Student: The target is the bacterial nitrogen regulatory protein P-II: MKKIEAIIKPFKLDDVKDALQDIGIQGLTIFEAKGFGRQKGHTELYQGAEYVVDFLPKIKIEIIVEDQQVEAVVEAIQHAAYTGKIGDGKIFILPIDDIIRIRTKERGNNAL

The starting nanobody, numbered sequentially along its chain, is: EVQLVESGGGLVQAGGSLRLSCVASGISISNHITAWYRQPPGNERDWVATILEEATEYADSVKGRFTVSRDNAKNTLYLQMNSLEPEDTATYYCWDFRGDIWGQGTLVTVSS

Predicted starting complex, target first:
């Protein structure tokens, strides 16, 4: 089992949701976030230019999948979230030890 | 009930300016992702700008001409549009991430 975390541009959320639904992913959790992004800026304070670094709005998506689903999920997210510009985000793939459905106490793949 | 109501659209000559407003009720927008989109006549809806607290991001086509902001006391999202071009002609919508809701839109027509 793997946890997929994706940081994406907010306006790509609907595209990513649709792409995940198309491959049969029904459950995801999303979080509003601010990403630290380096924007080219000019601050002239007598001695040189410095870059202005501002936070940008982002969305974090969390999905738990079986190992065999990982490649399909990553490809769906990457394709749907792609703009080709700085700030398209990142996908993290993390191993997880177990999942427990709170309502039923089911564990592992049965809790998916 | 959650509602978003856009206003401030109208007819303007190229090079002109307009300020759009989106008043939210039933939900606070101050700590949540909100955005402006637009739908040109006969075309798909395009992203314009996103804001989360102090963090903002703009589509390339409007960067430097449009500014998104909000007034938390009035629970209102704004879009200041400067140096308008005929290609900016569209129905403008605000969108709220938390409620996944849209306003009814306000029409902006830019004449050449």
């Amino acid at each position: 089992m793997k946890k997929i975390e994706a940081i994406i541009k907010p306006f790509k959320l609907d595209d990513v949701k649709d792409a995940l639904q198309d491959i049969g992913i029904q459950g995801l959790t999303i979080f509003e976030a601010k990403g630290f992004g380096r924007q080219k800026g000019h601050t002239e304070l007598y001695q040189g230019a410095e870059y202005v670094v501002d936070f940008l709005p982002k969305i974090k998506i969390e999905i738990i999948v079986e190992d065999q689903q990982v490649e399909a999920v990553v490809e769906a997210i990457q394709h749907a979230a792609y703009t080709g510009k700085i700030g398209d985000g990142k996908i993290f793939i993390l191993p997880i030890d177990d999942i427990i459905r709170i309502r039923t106490k089911e564990r592992g793949n049965n809790a998916l | 009930e959650v509602q978003l109501v856009e206003s401030g659209g109208g007819l303007v000559q190229a090079g002109g300016s307009l300020r759009l407003s989106c008043v939210a009720s039933g939900i606070s927008i101050s700590n949540h992702i909100t955005a402006w989109y637009r739908q040109p006549p006969g075309n798909e809806r395009d992203w314009v700008a996103t804001i989360l607290e102090e963090a903002t991001e703009y589509a390339d086509s409007v960067k430097g001409r449009f500014t998104v902001s909000r007034d938390n006391a009035k629970n209102t999202l704004y879009l200041q549009m400067n140096s308008l071009e005929p290609e900016d002609t569209a129905t403008y919508y605000c969108w709220d991430f938390r409620g996944d809701i849209w306003g009814q839109g306000t029409l902006v027509t830019v004449s050449s």

Tutor: Every structure and outcome here is a computer prediction, unconfirmed by experiment.

Student: After the binder replacements Asn31Leu, Ile33Phe and Thr50His, how well does it bind?

Tutor: Probably far less well, and no reliable pose emerges. Binder Ile33 and Thr50 both rest against target Pro10, where two bulky rings may not fit. The starting design remains the current lead.

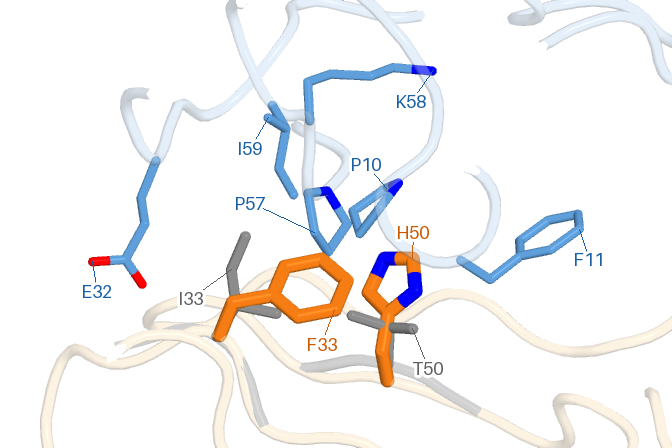
Ile33Phe and Thr50His overlaid on the earlier pose near target Pro10 and Ile59, with old side chains gray, new ones orange and target residues blue. Here and below, any dashes link polar atoms that lie close in one sampled model; the discussion ignores those that don't recur across predictions.

Student: Do Glu54Leu, Ala55Ile and Phe97Ser undermine what the current lead does well?

Tutor: Yes, badly, by prediction, and the placement becomes uncertain. Binder Glu54 can no longer form its salt bridge to target Lys34, and serine offers little to replace Phe97's packing against target Leu13, Ile30 and Ile59.

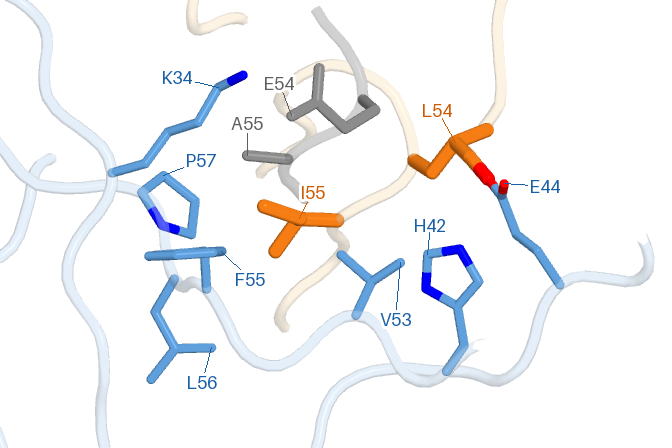
Ala55Ile and Glu54Leu near target Lys34 and Phe55.

Student: Do Asn31Arg and Ala55Asn sacrifice binding strength?

Tutor: Yes, a large loss is predicted, with no dependable pose. Binder Asn31 only grazes the target, but Ala55 nestles among target Lys34, Phe55, Leu56 and Pro57. A larger, polar amide may suit that mostly greasy spot poorly.

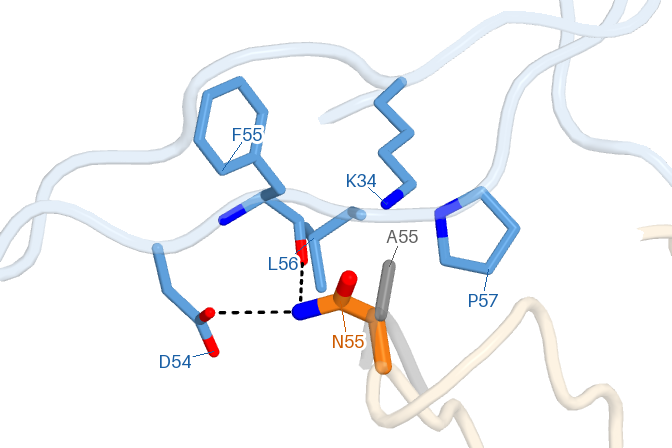
Ala55Asn near target Lys34, Phe55 and Pro57.

Student: Do Ile33Val and Glu53His give better affinity?

Tutor: No, predicted affinity is poorer. The shorter valine keeps the backbone hydrogen bond to target Glu32 but loses target Pro10 and Ile59. Histidine gives up the salt bridge to target Lys34. Either loss could matter.

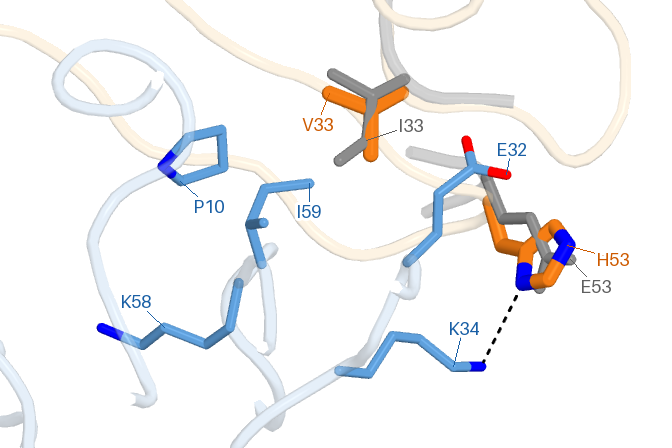
Ile33Val and Glu53His near target Pro10, Lys34 and Ile59.

Student: How does it bind after Leu52Tyr and Thr56Asn?

Tutor: Probably much less well, with no settled pose. Binder Leu52 lies against target Ala33, Lys34 and Pro57, where tyrosine's hydroxyl might lack a partner. Binder Thr56 hardly touches the target, but its replacement could affect the loop.

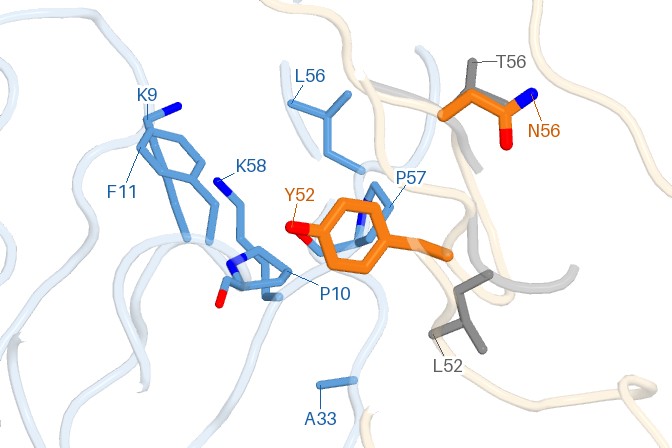
Leu52Tyr and Thr56Asn overlaid on the earlier pose near target Ala33 and Pro57.

Student: Do Leu52Pro and Thr56Val undermine the current lead?

Tutor: Yes, severely in the prediction, which cannot place the binder reliably. Proline lacks leucine's reach toward target Ala33 and Lys34, and may distort the binder's CDR2 loop.

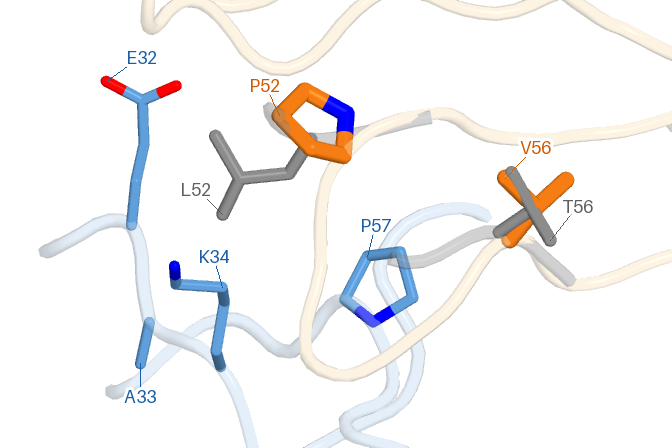
Leu52Pro and Thr56Val overlaid on the earlier pose near target Ala33 and Lys34.

Student: Is strength sacrificed with Leu52Ile, Glu54Ser and Asp100Gly?

Tutor: Yes, predicted strength falls steeply and the pose is unclear. Removing binder Asp100 should ease repulsion from target Asp14, but serine forfeits a salt bridge to target Lys34, and isoleucine branches closer to the backbone than leucine.

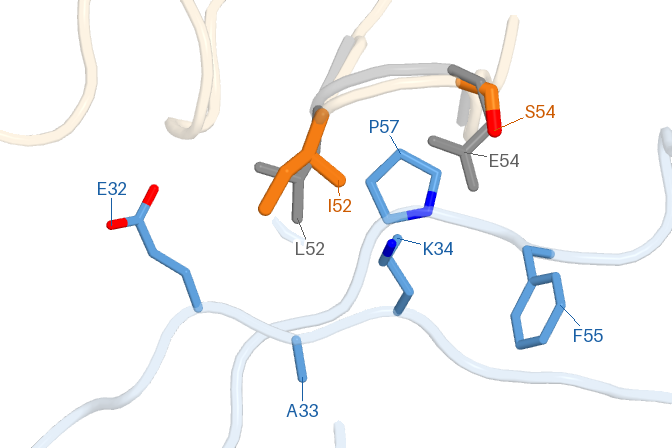
Leu52Ile and Glu54Ser near target Ala33 and Lys34.

Student: Is affinity better with His32Tyr and Phe97Leu?

Tutor: No, it is predicted to be far poorer, without a trustworthy pose. Binder His32 hydrogen-bonds to target Glu32, and Phe97 covers target Leu13, Ile30 and Ile59. The new shapes may reproduce neither interaction.

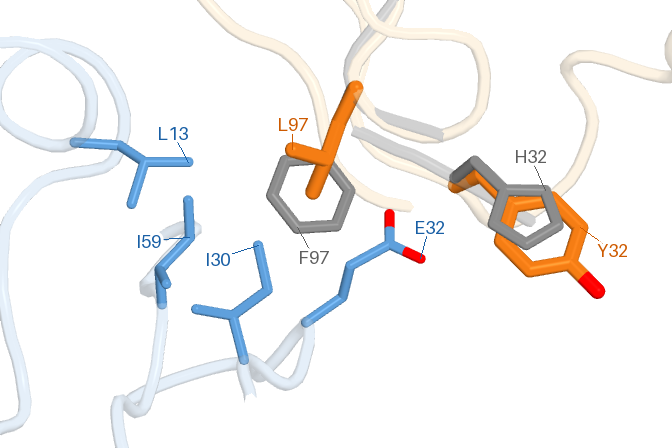
Phe97Leu and His32Tyr overlaid on the earlier pose near target Leu13 and Glu32.

Student: How well does it bind after Ile33Met and Leu52Phe?

Tutor: Probably better, and this becomes the current lead. Flexible methionine keeps isoleucine's contacts and also reaches target Pro57, while phenylalanine trades that proline for target Glu32. Fuller packing plausibly outweighs losses elsewhere, including binder His32's hydrogen bond and Phe97's contact with target Leu13. The two replacements cannot be credited separately.

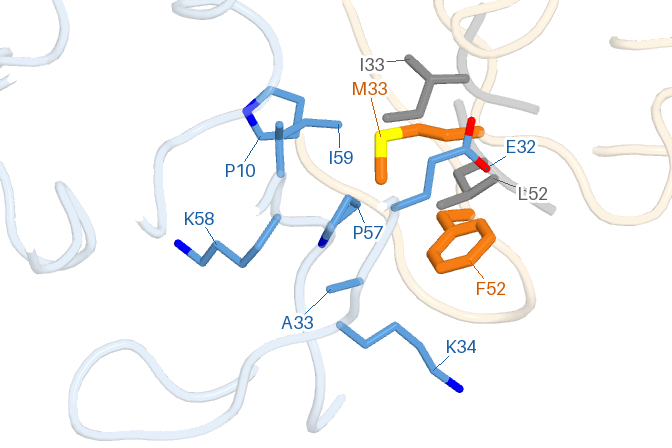
Ile33Met and Leu52Phe near target Pro10, Glu32 and Pro57.

Student: Do Met33Pro and Glu53Tyr undermine those gains?

Tutor: Yes, the predicted setback is large, with no credible pose. Proline has neither methionine's length nor a backbone NH to offer target Glu32, and tyrosine cannot form a salt bridge with target Lys34.

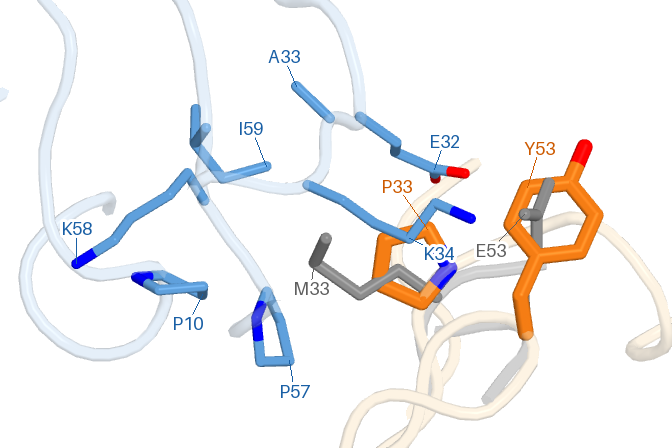
Met33Pro and Glu53Tyr overlaid on the earlier pose near target Glu32 and Lys34.

Student: Do Ala55Phe, Trp95Tyr and Phe97Met cost strength?

Tutor: Yes, a great deal, as modelled. Binder Met97 adds target Leu13 and Ile59, while position 95 loses only a faint contact. But the ring at binder position 55 loses target Leu56 and Pro57, and neighbouring Glu54 loses its salt bridge to target Lys34. That suggests the ring pushes the loop out of place.

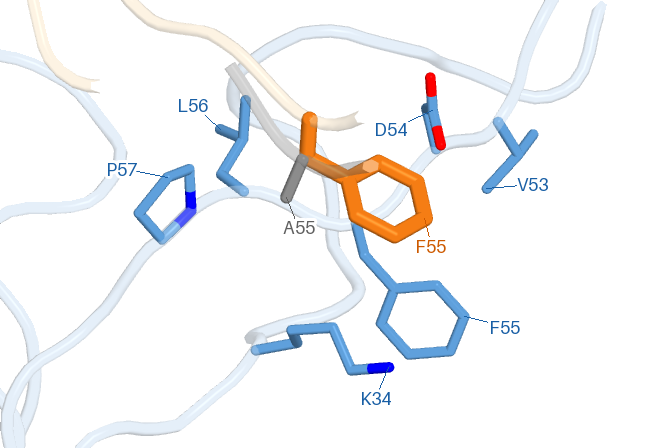
Ala55Phe near target Lys34, Phe55, Leu56 and Pro57.

Student: Do Glu54Trp and Ala55Tyr improve affinity?

Tutor: No, expected affinity is much poorer and the pose is unresolved. The binder loses a charge facing target Lys34 and again puts a ring where only alanine seems to fit.

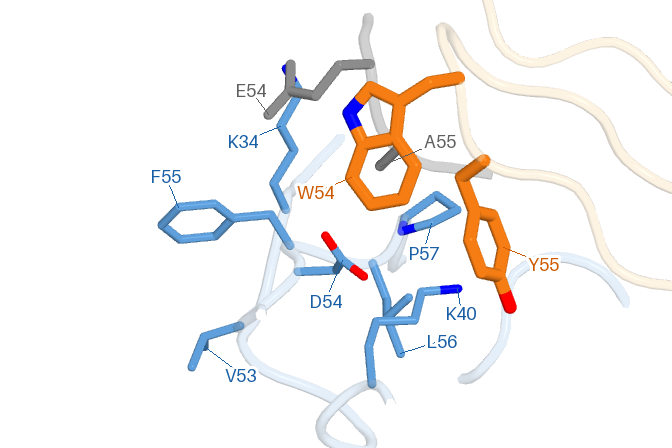
Ala55Tyr and Glu54Trp near target Lys34 and Phe55.

Student: What is binding like after Phe52Arg and Tyr58Trp?

Tutor: Probably far weaker, with no firm placement. Binder Phe52 packs along target Glu32, Ala33 and Lys34, and arginine could be repelled by that lysine. Binder Tyr58 only brushes target Glu44, so contacts say little about its replacement.

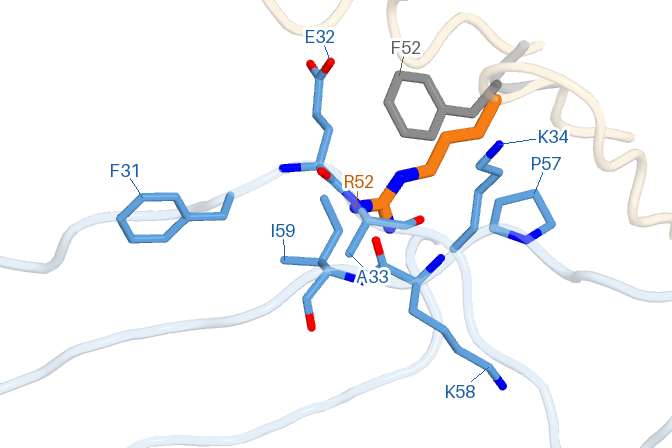
Phe52Arg overlaid on the earlier pose near target Glu32, Ala33 and Lys34.

Student: Do Met33Phe and Phe52Gln undermine the current lead?

Tutor: Yes, heavily, according to a prediction that finds no convincing pose. A rigid ring may not bend between target Pro10, Pro57 and Ile59 as methionine does, and glutamine makes the binder's surface against target Ala33 polar.

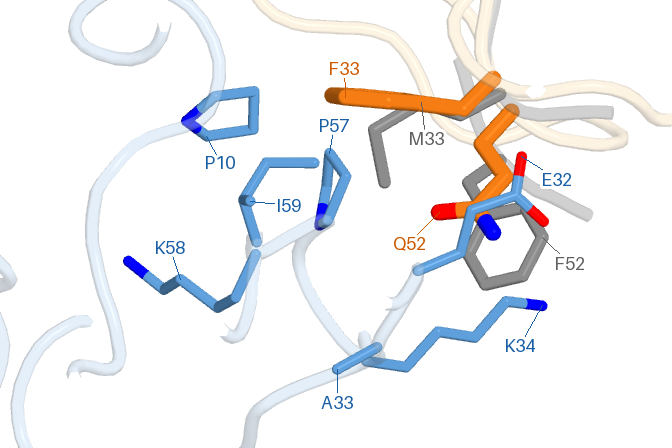
Met33Phe and Phe52Gln near target Pro10, Ala33 and Ile59.

Student: Do Ser28Asn, Thr56Ile and Glu57Asp sacrifice strength?

Tutor: No, predicted strength improves, and all three pass into the current lead. Binder Asn28 makes no lasting contact, Ile56 only skims the target, and Asp57 exchanges a salt bridge to target Lys9 for packing on target Leu56. These contacts do not readily explain the gain.

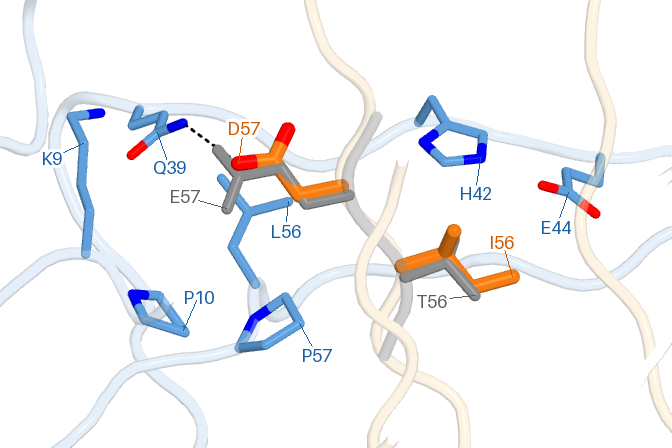
Glu57Asp and Thr56Ile near target Lys9, Leu56 and Pro57.

Student: Do Met33Asp and Ile56Val give better affinity?

Tutor: No, computed affinity drops sharply, and the pose is in doubt. Aspartate would put a negative charge beside target Glu32 and among the nonpolar residues that methionine covers. That seems a likelier cause than trimming the binder's peripheral Ile56.

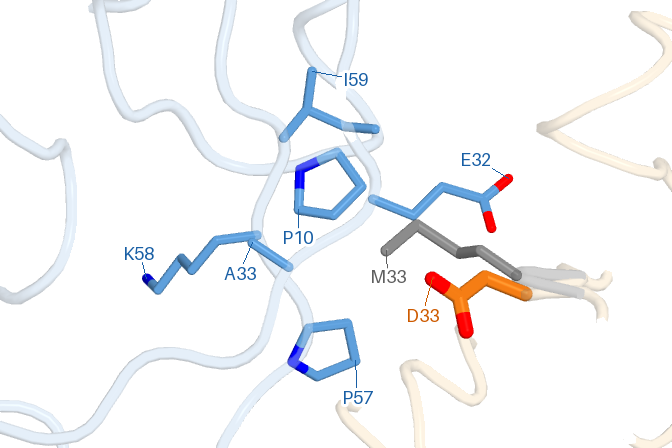
Met33Asp overlaid on the earlier pose near target Pro10, Glu32 and Ile59.

Student: How does it bind with Met33Arg and Asp57Asn?

Tutor: Probably much worse, again without a reliable pose. Arginine might pair with target Glu32, but burying its charge against target Pro10 and Ile59 is likely costly. Asparagine keeps roughly the shape binder Asp57 presents to target Leu56, though not its charge.

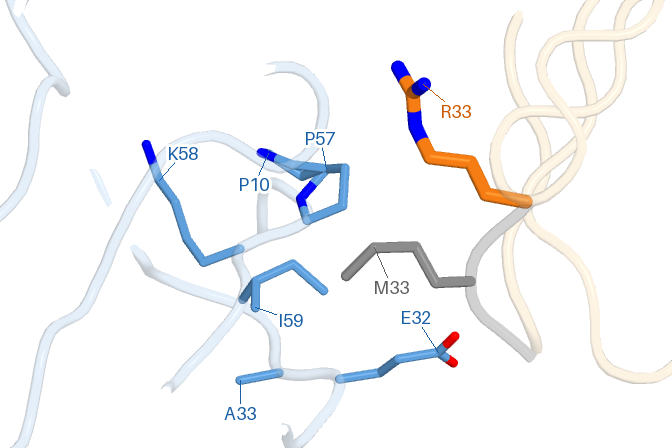
Met33Arg near target Pro10, Glu32 and Ile59.

Student: Do Thr50Glu and Glu53Leu undermine the interface?

Tutor: Yes, greatly, by prediction, leaving the placement uncertain. Binder Thr50 sits against target Pro10 and Pro57, which offer a carboxylate no partner, and leucine removes a salt bridge to target Lys34.

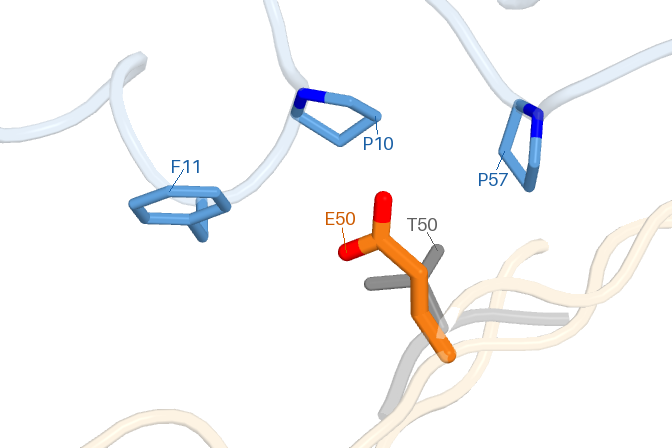
Thr50Glu near target Pro10, Phe11 and Pro57.

Student: Is strength sacrificed with Glu54Asp and Asp100Arg?

Tutor: No, it is predicted to improve, and both are kept. Binder Asp54 stops packing on target Lys34 but retains the salt bridge. Binder Arg100 gains one with target Asp14, despite lying near the like charge of target Lys17. The new pair may explain the gain, though this step does not isolate it.

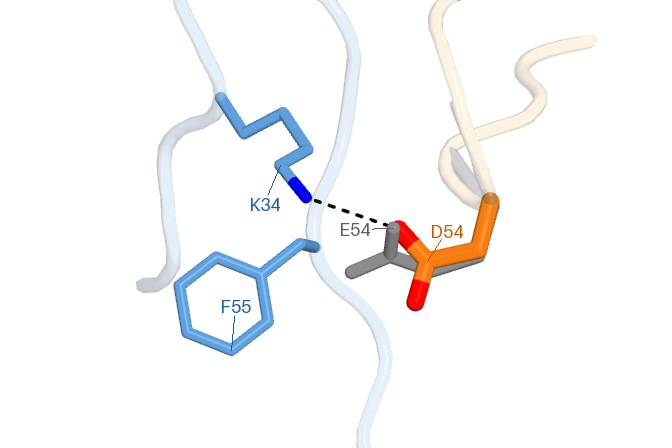
Glu54Asp near target Lys34 and Phe55.

Student: Which design comes out best overall?

Tutor: That one, with a confidently modelled interface and far better predicted binding than the start. It carries Ser28Asn, Ile33Met, Leu52Phe, Glu54Asp, Thr56Ile, Glu57Asp and Asp100Arg: EVQLVESGGGLVQAGGSLRLSCVASGINISNHMTAWYRQPPGNERDWVATIFEDAIDYADSVKGRFTVSRDNAKNTLYLQMNSLEPEDTATYYCWDFRGRIWGQGTLVTVSS

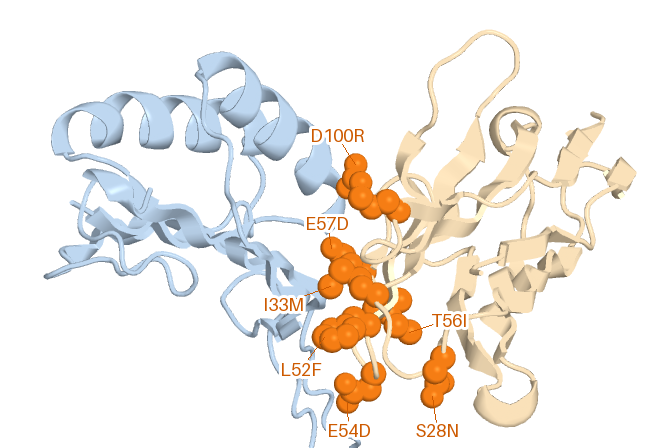
The final complex, with the target pale blue, the binder pale orange and side chains that differ from the start as orange spheres.

Student: What does this target want from a binder?

Tutor: The predictions favor close packing over target Pro10, Pro57, Ile59 and the strand from Glu32 to Lys34. On the binder, that means flexible, nonpolar methionine at 33, with its backbone bonded to target Glu32, phenylalanine at 52, and small residues at 50 and 55. Binder Phe97 adds packing, and Trp47 covers target Phe11.

Around that core, they favor complementary charges: binder acids at 53 and 54 for target Lys34, Asp60 for target Lys85, and Arg100 for target Asp14.

They disfavor charges or rings at binder position 33, polar residues at 52, anything larger at 50 or 55, and losing either acid facing target Lys34. Because every step combines replacements, each of these single-position preferences remains an inference.